A binder for this site has to cover exposed hydrophobic side chains while accommodating the charges beside them. The target is an RNA-binding protein from Pseudomonadota, and the site combines a patch of leucine, valine, proline and aromatic residues with a neighboring arginine and glutamate. Shielding the patch from water should be favorable, but burying either charge without a partner is costly.

Target sequence: MATRTLALKGEYFDAIKAGTKPEEFRLLTPYWRKRLEGRSYERIELTKGYPARGDQTRRLSPPWRGYRVTTITHPHFGSEPVLVFAINVNL

Starting nanobody (VHH): QLQLVESGGGLVQAGGSLRLSCTASGSVYAMGWFRQGPGKEREFVAVIFWSGGITYYVDSVKGRFTISRDNAKNTLYLQMNSLKSEDTAVYYCAARTPTNLARFYWGKGTRVTVSS

Computed backbone of the complex, before any changes:
């Protein structure tokens, strides 16, 4: 029963915890395709940065609910759309 | 530099079908379709990975559109069935090459108009 761990910037973690951010994005790259396509996870562990082991205030562990593929725009890539895995991170 | 040439757009009644084609001039990692409707931003429609043939679709077209490829012809297809007026858009072929995974190459687009 594998767990997928994602480390997040604090604002994204806080938004997920508050219920205002339903999806976390990762670029649709060979790296993420290998880790997500055809994989069965039981849970996804979300961390606020890289917390010490045992610090549960900086961890969320919702069930793994999969992903969809979509596009986003991001200032780093200019105005062009980038393909992403949109990972369901609802609690 | 990769060239993409689309064809197959046109006018069709709601409920009808069209097939779009796009031929790439060189090696591709993935190819897909985006569309831009009147007054809207360009949106993802579907993508197929050239090796292995894994496909992804936007939810609004699942069950109606089928993306496919012909490796020998280096050609991408989009079979569009059960067309709706909201499918009216310019459809753009897009590709990523093995050597530049961060950038899309774009075709010039082919217009699809779905009349009620």
């Amino acid at each position: 029963m594998a767990t997928r761990t994602l480390a997040l910037k604090g604002e994204y973690f806080d938004a997920i915890k508050a219920g205002t951010k339903p999806e976390e994005f990762r670029l649709l790259t060979p790296y993420w395709r290998k880790r997500l396509e055809g994989r069965s996870y039981e849970r996804i562990e979300l961390t606020k940065g890289y917390p010490a082991r045992g610090d549960q205030t900086r961890r969320l562990s919702p069930p793994w609910r999969g992903y969809r593929v979509t596009t986003i725009t991001h200032p780093h890539f200019g105005s062009e759309p980038v393909l992403v895995f949109a990972i369901n991170v609802n609690l | 530099q990769l060239q993409l040439v689309e064809s197959g757009g046109g006018l069709v009644q709601a409920g009808g079908s069209l097939r779009l084609s796009c031929t790439a001039s060189g090696s591709v990692y993935a190819m897909g379709w985006f569309r831009q409707g009147p007054g809207k931003e360009r949106e993802f429609v579907a993508v197929i990975f050239w090796s292995g043939g894994i496909t992804y679709y936007v939810d609004s077209v699942k069950g109606r559109f089928t993306i496919s490829r012909d490796n020998a012809k280096n050609t991408l297809y989009l079979q569009m069935n059960s067309l709706k007026s909201e499918d009216t858009a310019v459809y753009y072929c897009a590709a990523r090459t093995p050597t530049n995974l961060a950038r899309f190459y774009w075709g010039k687009g082919t217009r699809v108009t779905v009349s009620s």

Nothing here is measured: the structures are predictions, and every effect on binding is a computed judgment of the modelled interface. Numbering is sequential along each chain and follows no antibody scheme.

In the starting model, the binder's CDR1 puts Tyr29 against target Pro30, with a hydrogen bond to Arg33. Around CDR2, binder Phe49 lies on target Leu28 and Arg33, while binder Tyr56 meets Glu37, Tyr67 and Val69. The binder's Phe34, Phe44 and Val47 together cover target Val69, Thr71, Pro81 and Leu83. From CDR3, Arg96 hydrogen-bonds to the target's Leu28 backbone, Leu101 touches Pro30 and Phe104 touches Leu83, with binder Trp106 resting on Pro81 just beyond. Each mutant is made from, and compared with, the best design so far, called the reference.

## Mutant 1: F49L + F104L

With F49L + F104L, the nanobody is predicted to bind far more weakly. The binder's two rings cover target Leu28, Arg33 and Leu83, and with leucines in their place no reliable complex emerges. Leucine stays hydrophobic but offers less surface, which may matter here, although the two mutations cannot be separated.

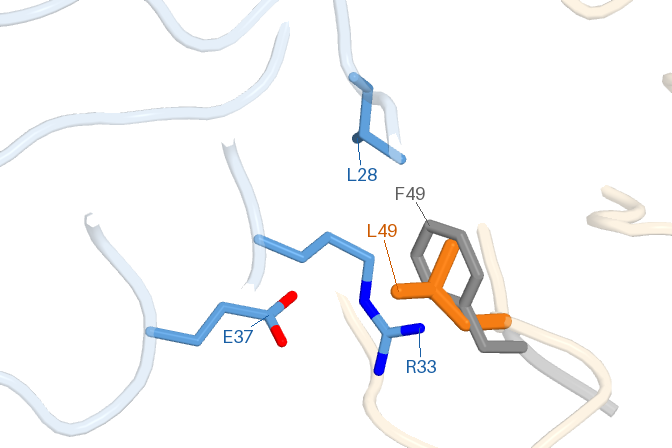
F49L beside target Leu28, Arg33 and Glu37, with the old side chain in gray, the new one in orange and target residues in blue. Only one of the repeated predictions is pictured each time, with dashes for its possible hydrogen bonds; the text counts only contacts that most of the models share.

## Mutant 2: F49D

F49D alone gives a large predicted loss. The binder's phenyl ring lies against target Leu28 and Arg33, whereas the aspartate mutant has no dependable placement. A carboxylate might in principle pair with the arginine, but it is probably a poor cover for the leucine.

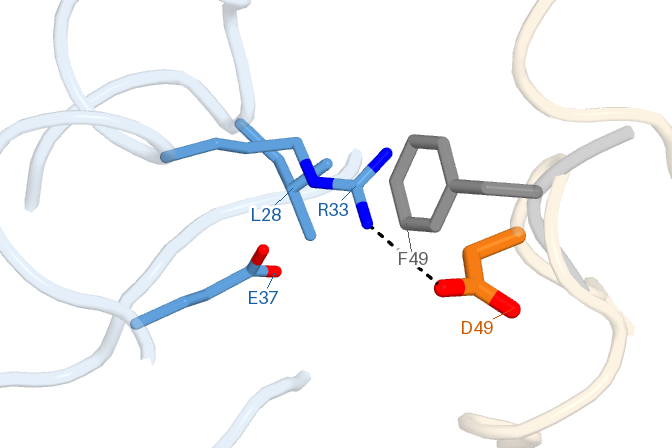
F49D with target Leu28, Arg33 and Glu37.

## Mutant 3: F49W + I54W

The F49W + I54W mutant is expected to be a much weaker binder. In the reference, Phe49 is seated on target Leu28 and Arg33, while binder Ile54 only grazes Arg33 and Glu37. Two indoles could crowd this region, but the new model is too uncertain to show a clash.

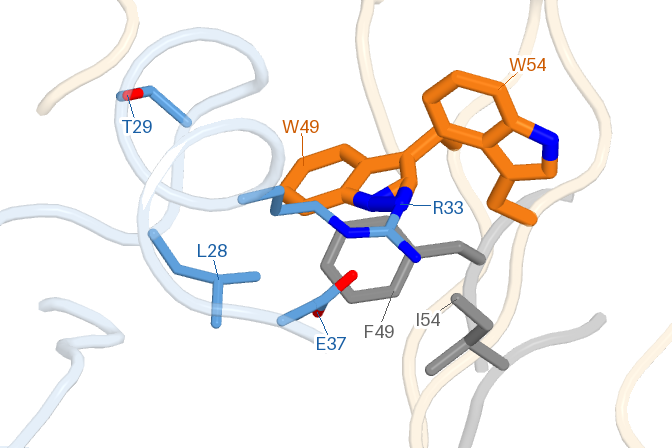
F49W + I54W near target Leu28, Thr29, Arg33 and Glu37.

## Mutant 4: Y29W + Y56N

Y29W + Y56N is predicted to weaken binding greatly. It removes the binder tyrosines that hydrogen-bond to target Arg33 (from position 29) and to Glu37 and Tyr67 (from position 56), leaving no convincing complex. Tryptophan lacks the hydroxyl and asparagine lacks the ring and reach, so either could be responsible.

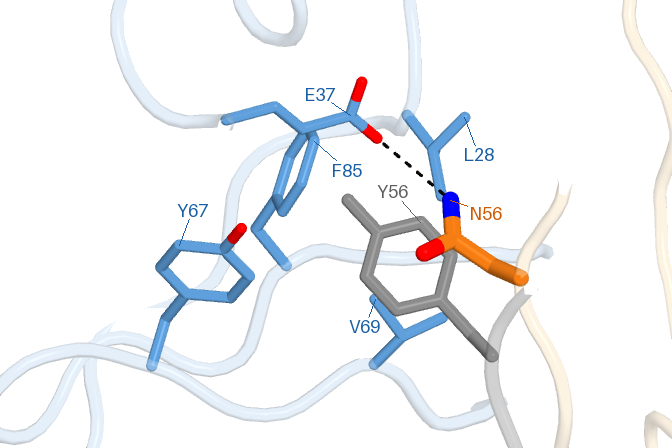
Y56N among target Leu28, Glu37, Tyr67, Val69 and Phe85.

## Mutant 5: Y29Q + F49W

Combining Y29Q + F49W produces a large predicted loss. The binder gives up its ring on target Pro30 and enlarges the one on Leu28 and Arg33, and its position becomes uncertain. Tryptophan at 49 is shared with mutant 3, which makes it suspect, but neither mutant tests it alone.

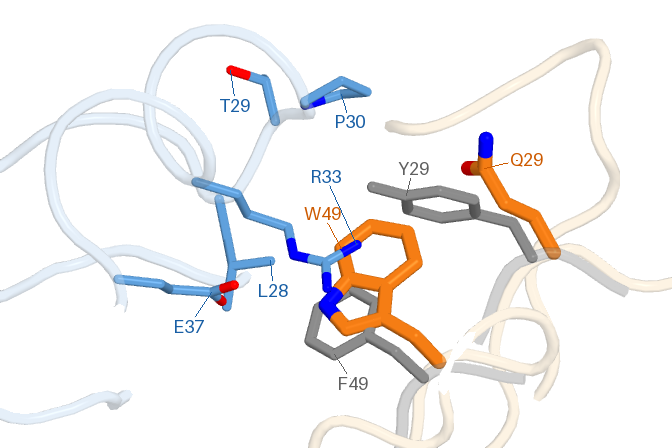
Y29Q + F49W with target Leu28, Thr29, Pro30, Arg33 and Glu37.

## Mutant 6: F49Q

Carrying only F49Q, the nanobody is predicted to bind much more weakly. No trustworthy arrangement replaces the ring's contact with target Leu28 and Arg33. Since neutral glutamine fares badly as aspartate does, the shared problem is more plausibly lost nonpolar surface than charge.

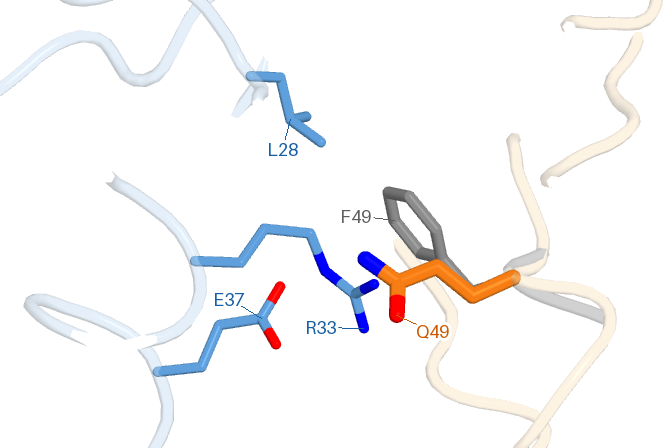
F49Q laid onto the earlier design's pose, beside target Leu28, Arg33 and Glu37.

## Mutant 7: Y29H + F49Q

For Y29H + F49Q, the predicted loss is large. Both binder positions normally touch target Arg33, with Pro30 and Leu28 as their respective nonpolar partners, and the mutant cannot be placed reliably. F49Q is already damaging by itself, so this says little about histidine at 29.

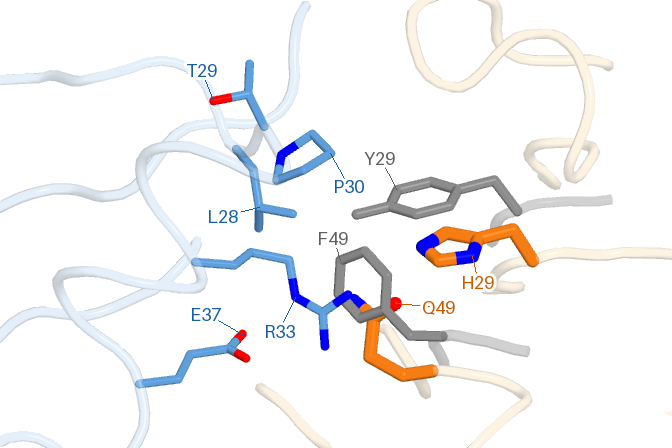
Y29H + F49Q near target Leu28, Thr29, Pro30, Arg33 and Glu37.

## Mutant 8: Y56V

Y56V is expected to make a far weaker binder. The binder's Tyr56 hydrogen-bonds to target Glu37 and Tyr67 and lies against both, as well as Val69, while the valine mutant yields no credible complex. A short, branched side chain presumably cannot span that surface, and it has no hydroxyl. The starting design is still the reference.

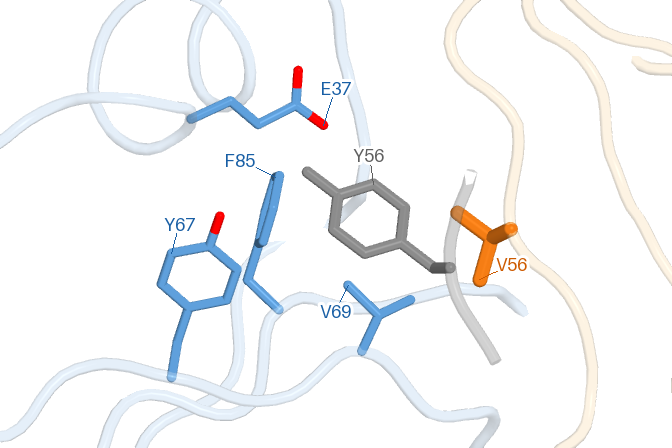
Y56V facing target Glu37, Tyr67, Val69 and Phe85.

## Mutant 9: G52D

With G52D, the nanobody is predicted to bind more tightly. Gly52 in the binder's CDR2 has no consistent target contact, whereas aspartate forms a salt bridge with target Arg33. It also comes near the like charge of target Glu37, but the attraction apparently outweighs that cost. Unlike aspartate at 49, this one adds a charge without sacrificing a packing side chain. G52D is carried forward in the new reference.

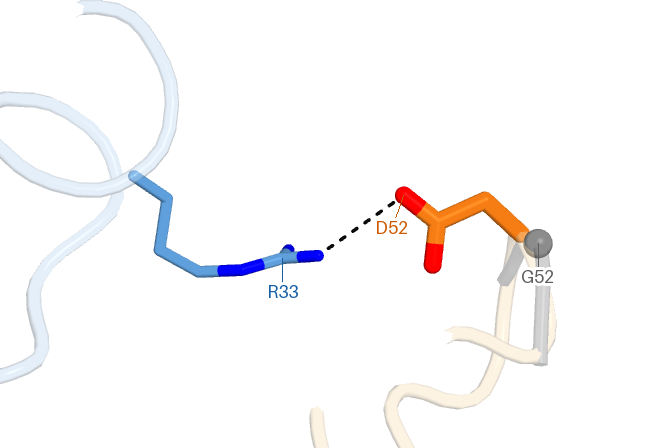
G52D beside target Arg33.

## Mutant 10: I54L + F104S

I54L + F104S brings a predicted loss. Binder Leu54 makes fuller contact with target Glu37 than isoleucine does, but Ser104 gives up the contact with Leu83 and merely brushes Glu80. Binder Trp106 also leaves target Pro81. Uncovering this hydrophobic stretch is the likelier cause, though neither mutation is isolated.

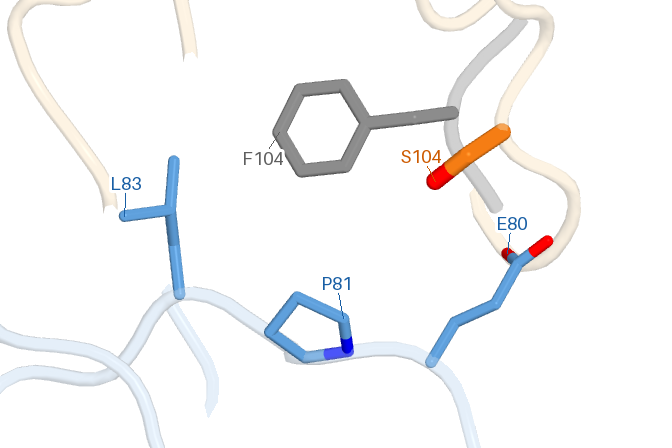
F104S with target Glu80, Pro81 and Leu83.

## Mutant 11: R96L + F104W

R96L + F104W brings a predicted gain. In the current reference, binder Arg96 only skims target Leu28, and its replacement only skims Leu83. Binder Trp104 retains the contact with target Leu83, extends onto Pro81 and hydrogen-bonds to that proline's backbone. The added contacts may help, as may removing a poorly engaged charge near hydrophobic residues. Both mutations join G52D in the reference.

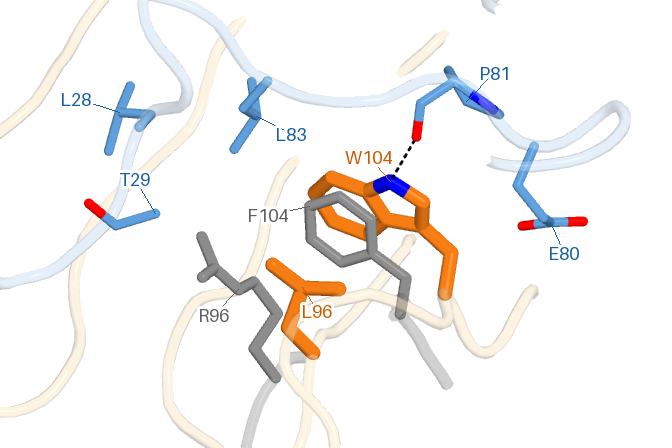
R96L + F104W among target Leu28, Thr29, Glu80, Pro81 and Leu83.

## Mutant 12: I54R + Y56F

The I54R + Y56F mutant is predicted to bind far more weakly. Binder Arg54 turns simple packing against target Glu37 into a salt bridge, but also presses against the positive Arg33. Binder Phe56 lies on target Leu28, Glu37 and Val69 without the tyrosine's hydrogen bonds to Glu37 and Tyr67. Elsewhere, the binder's Tyr29 loses its hydrogen bond to Arg33 and its Leu101 leaves Pro30. Charge repulsion and the missing hydroxyl are both plausible causes.

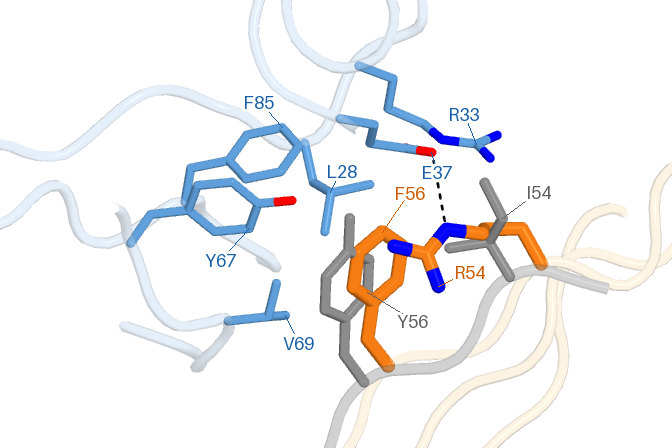
I54R + Y56F with target Leu28, Arg33, Glu37, Tyr67, Val69 and Phe85.

## Mutant 13: F49W + Y56I

F49W + Y56I leads to a large predicted loss. The binder's contact with target Leu28 and Arg33 is altered while its hydroxyl for Glu37 and Tyr67 is removed, and no well-defined complex results. Isoleucine probably shares valine's shortcomings at 56, so the tryptophan's role remains unresolved.

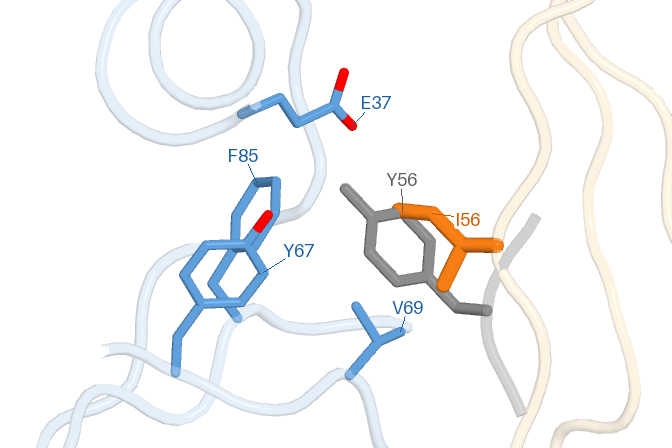
Y56I beside target Glu37, Tyr67, Val69 and Phe85.

## Mutant 14: I54V + W104L

I54V + W104L is expected to give a stronger binder. Val54 only grazes target Arg33 and Glu37, where isoleucine rests against the glutamate. Binder Leu104 keeps target Leu83 but gives up the tryptophan's packing and hydrogen bond at Pro81. These local changes do not explain the gain.

The wider interface shifts too. Binder Tyr29 trades its hydrogen bond to target Arg33 for one to the Leu28 backbone and settles onto Pro30. Binder Phe34 moves from target Pro81 to Leu83, and binder Phe44 leaves Thr71. Perhaps the smaller side chains let the whole face seat better. Both mutations enter the reference.

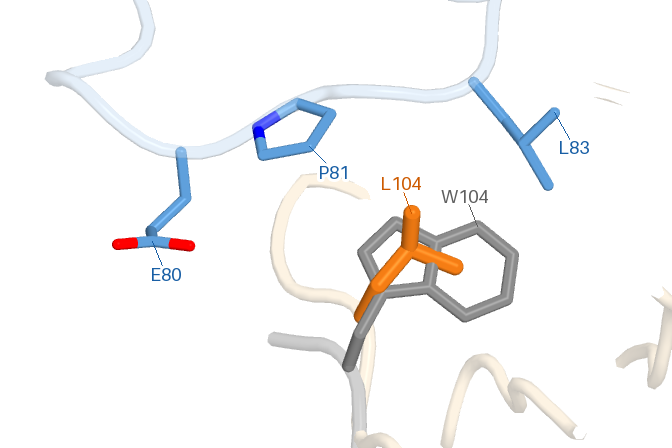
W104L near target Glu80, Pro81 and Leu83.

## Mutant 15: F49K + A102W

With F49K + A102W, predicted binding is much weaker. The reference has Phe49 on target Leu28 and Arg33, and Ala102 against target Leu27, but the mutant's contacts cannot be read with confidence. Lysine would bring positive charge toward the arginine, and tryptophan may not fit where alanine sits. Either could account for the result.

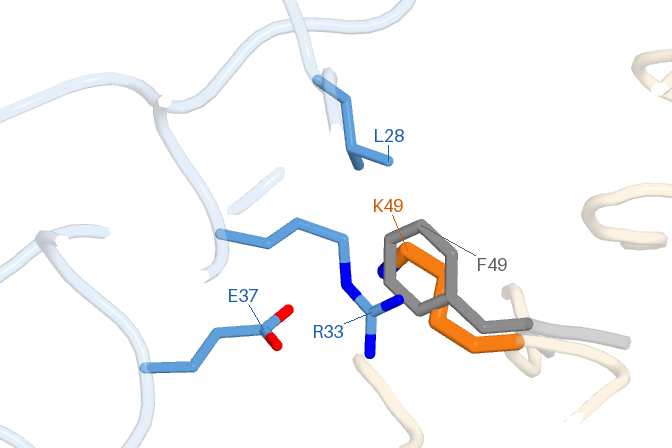
F49K with target Leu28, Arg33 and Glu37.

## Mutant 16: Y56R + L96F

The pair Y56R + L96F gives a large predicted loss. Binder Tyr56 now reaches target Phe85 as well as Glu37, Tyr67 and Val69, while binder Leu96 lightly touches Leu28 and Leu83. The mutant has no reliable binding mode. Arginine could pair with the glutamate but probably cannot reproduce the ring's fit, and added bulk at 96 may contribute.

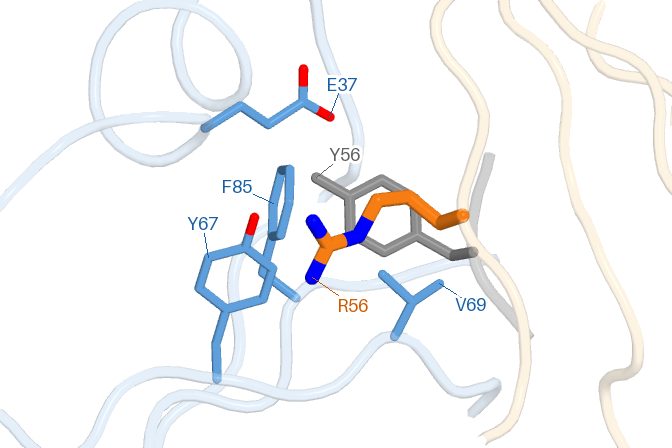
Y56R facing target Glu37, Tyr67, Val69 and Phe85.

## Mutant 17: L101W

L101W leaves predicted binding about the same. The binder's leucine rests on target Thr29, and tryptophan covers both Thr29 and Pro30. This CDR3 position seems to have room for a large side chain without rewarding the extra contact. The reference keeps leucine.

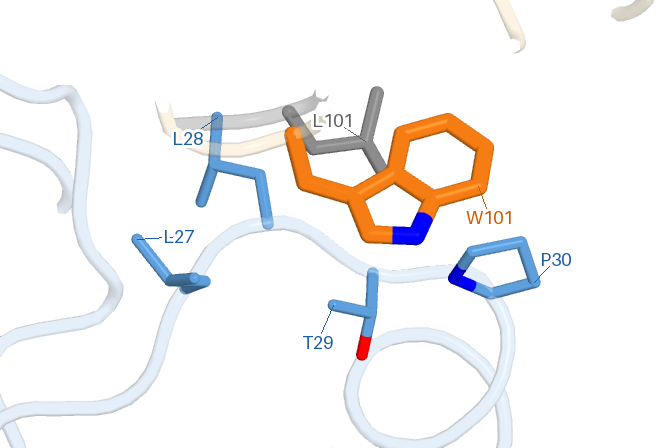
L101W alongside target Leu27, Leu28, Thr29 and Pro30.

## Mutant 18: F49L

F49L alone makes essentially no predicted difference. Leucine meets target Leu28 and Arg33 as phenylalanine does, while binder Leu96 gains contact with Leu83 and binder Tyr56 loses Phe85. The reference keeps Phe49, but an aromatic ring appears unnecessary in this background.

This mutant contains both leucines of mutant 1, where the predicted loss is large. The two designs differ only by G52D + I54V + R96L, which suggests that tolerance of the smaller side chains depends on the rest of the interface.

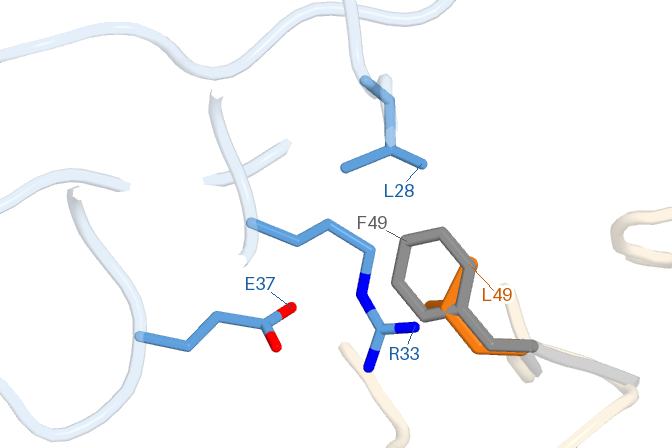
F49L next to target Leu28, Arg33 and Glu37.

## Mutant 19: V47P + Y56W

The V47P + Y56W mutant is expected to be a much weaker binder. Trp56 still lies on target Tyr67 and Val69, but loses the tyrosine's hydrogen bonds and its packing against Glu37 and Phe85. Binder Pro47 keeps a glancing contact with target Val69 but not Leu83, and binder Phe34 also leaves Leu83. The missing hydrogen bonds are a likely cause, though proline may also distort the binder's strand.

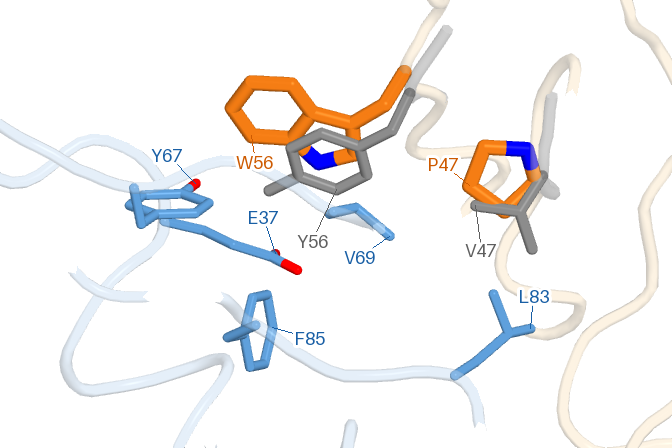
V47P + Y56W among target Glu37, Tyr67, Val69, Leu83 and Phe85.

## What this target wants

The best design is mutant 14, which differs from the start by G52D + I54V + R96L + F104L. It has a confidently modelled interface and is predicted to bind far more tightly than the starting nanobody.

Final sequence: QLQLVESGGGLVQAGGSLRLSCTASGSVYAMGWFRQGPGKEREFVAVIFWSDGVTYYVDSVKGRFTISRDNAKNTLYLQMNSLKSEDTAVYYCAALTPTNLARLYWGKGTRVTVSS

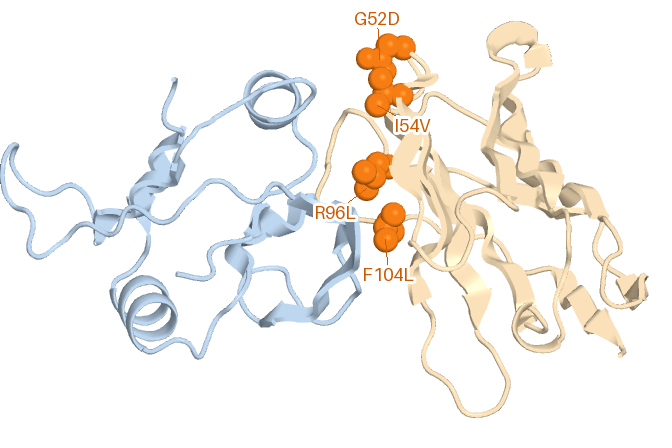
The whole final complex, with the target in pale blue, the binder in pale orange and side chains that differ from the start as orange spheres.

The predictions favor tyrosine at binder position 56, where it hydrogen-bonds to target Glu37 and Tyr67 while covering Val69 and Phe85. Every replacement accompanies a large predicted loss, although only valine is tested alone. At binder position 49 they favor a hydrophobic side chain over target Leu28 and Arg33: phenylalanine, or leucine in the final background. The useful place for a negative charge is binder position 52, where aspartate pairs with target Arg33.

Around these, the favored surface is mostly nonpolar. The binder's Phe34, Phe44 and Leu104 converge on target Leu83, and its Tyr29, Leu101 and Ala102 cover the target from Leu27 to Pro30, with Tyr29 adding a backbone hydrogen bond. Binder Val54, Leu96 and Leu104 each arrive in a double mutation, so their individual worth is unknown.

The predictions argue against polar or charged residues at binder position 49 and against replacing Tyr56. More tentatively, they disfavor a small polar residue at 104 and positive charge near target Arg33. Extra bulk offers no dependable benefit, and the best modelled design covers the hydrophobic patch with moderately sized side chains while giving each of the two charges a partner.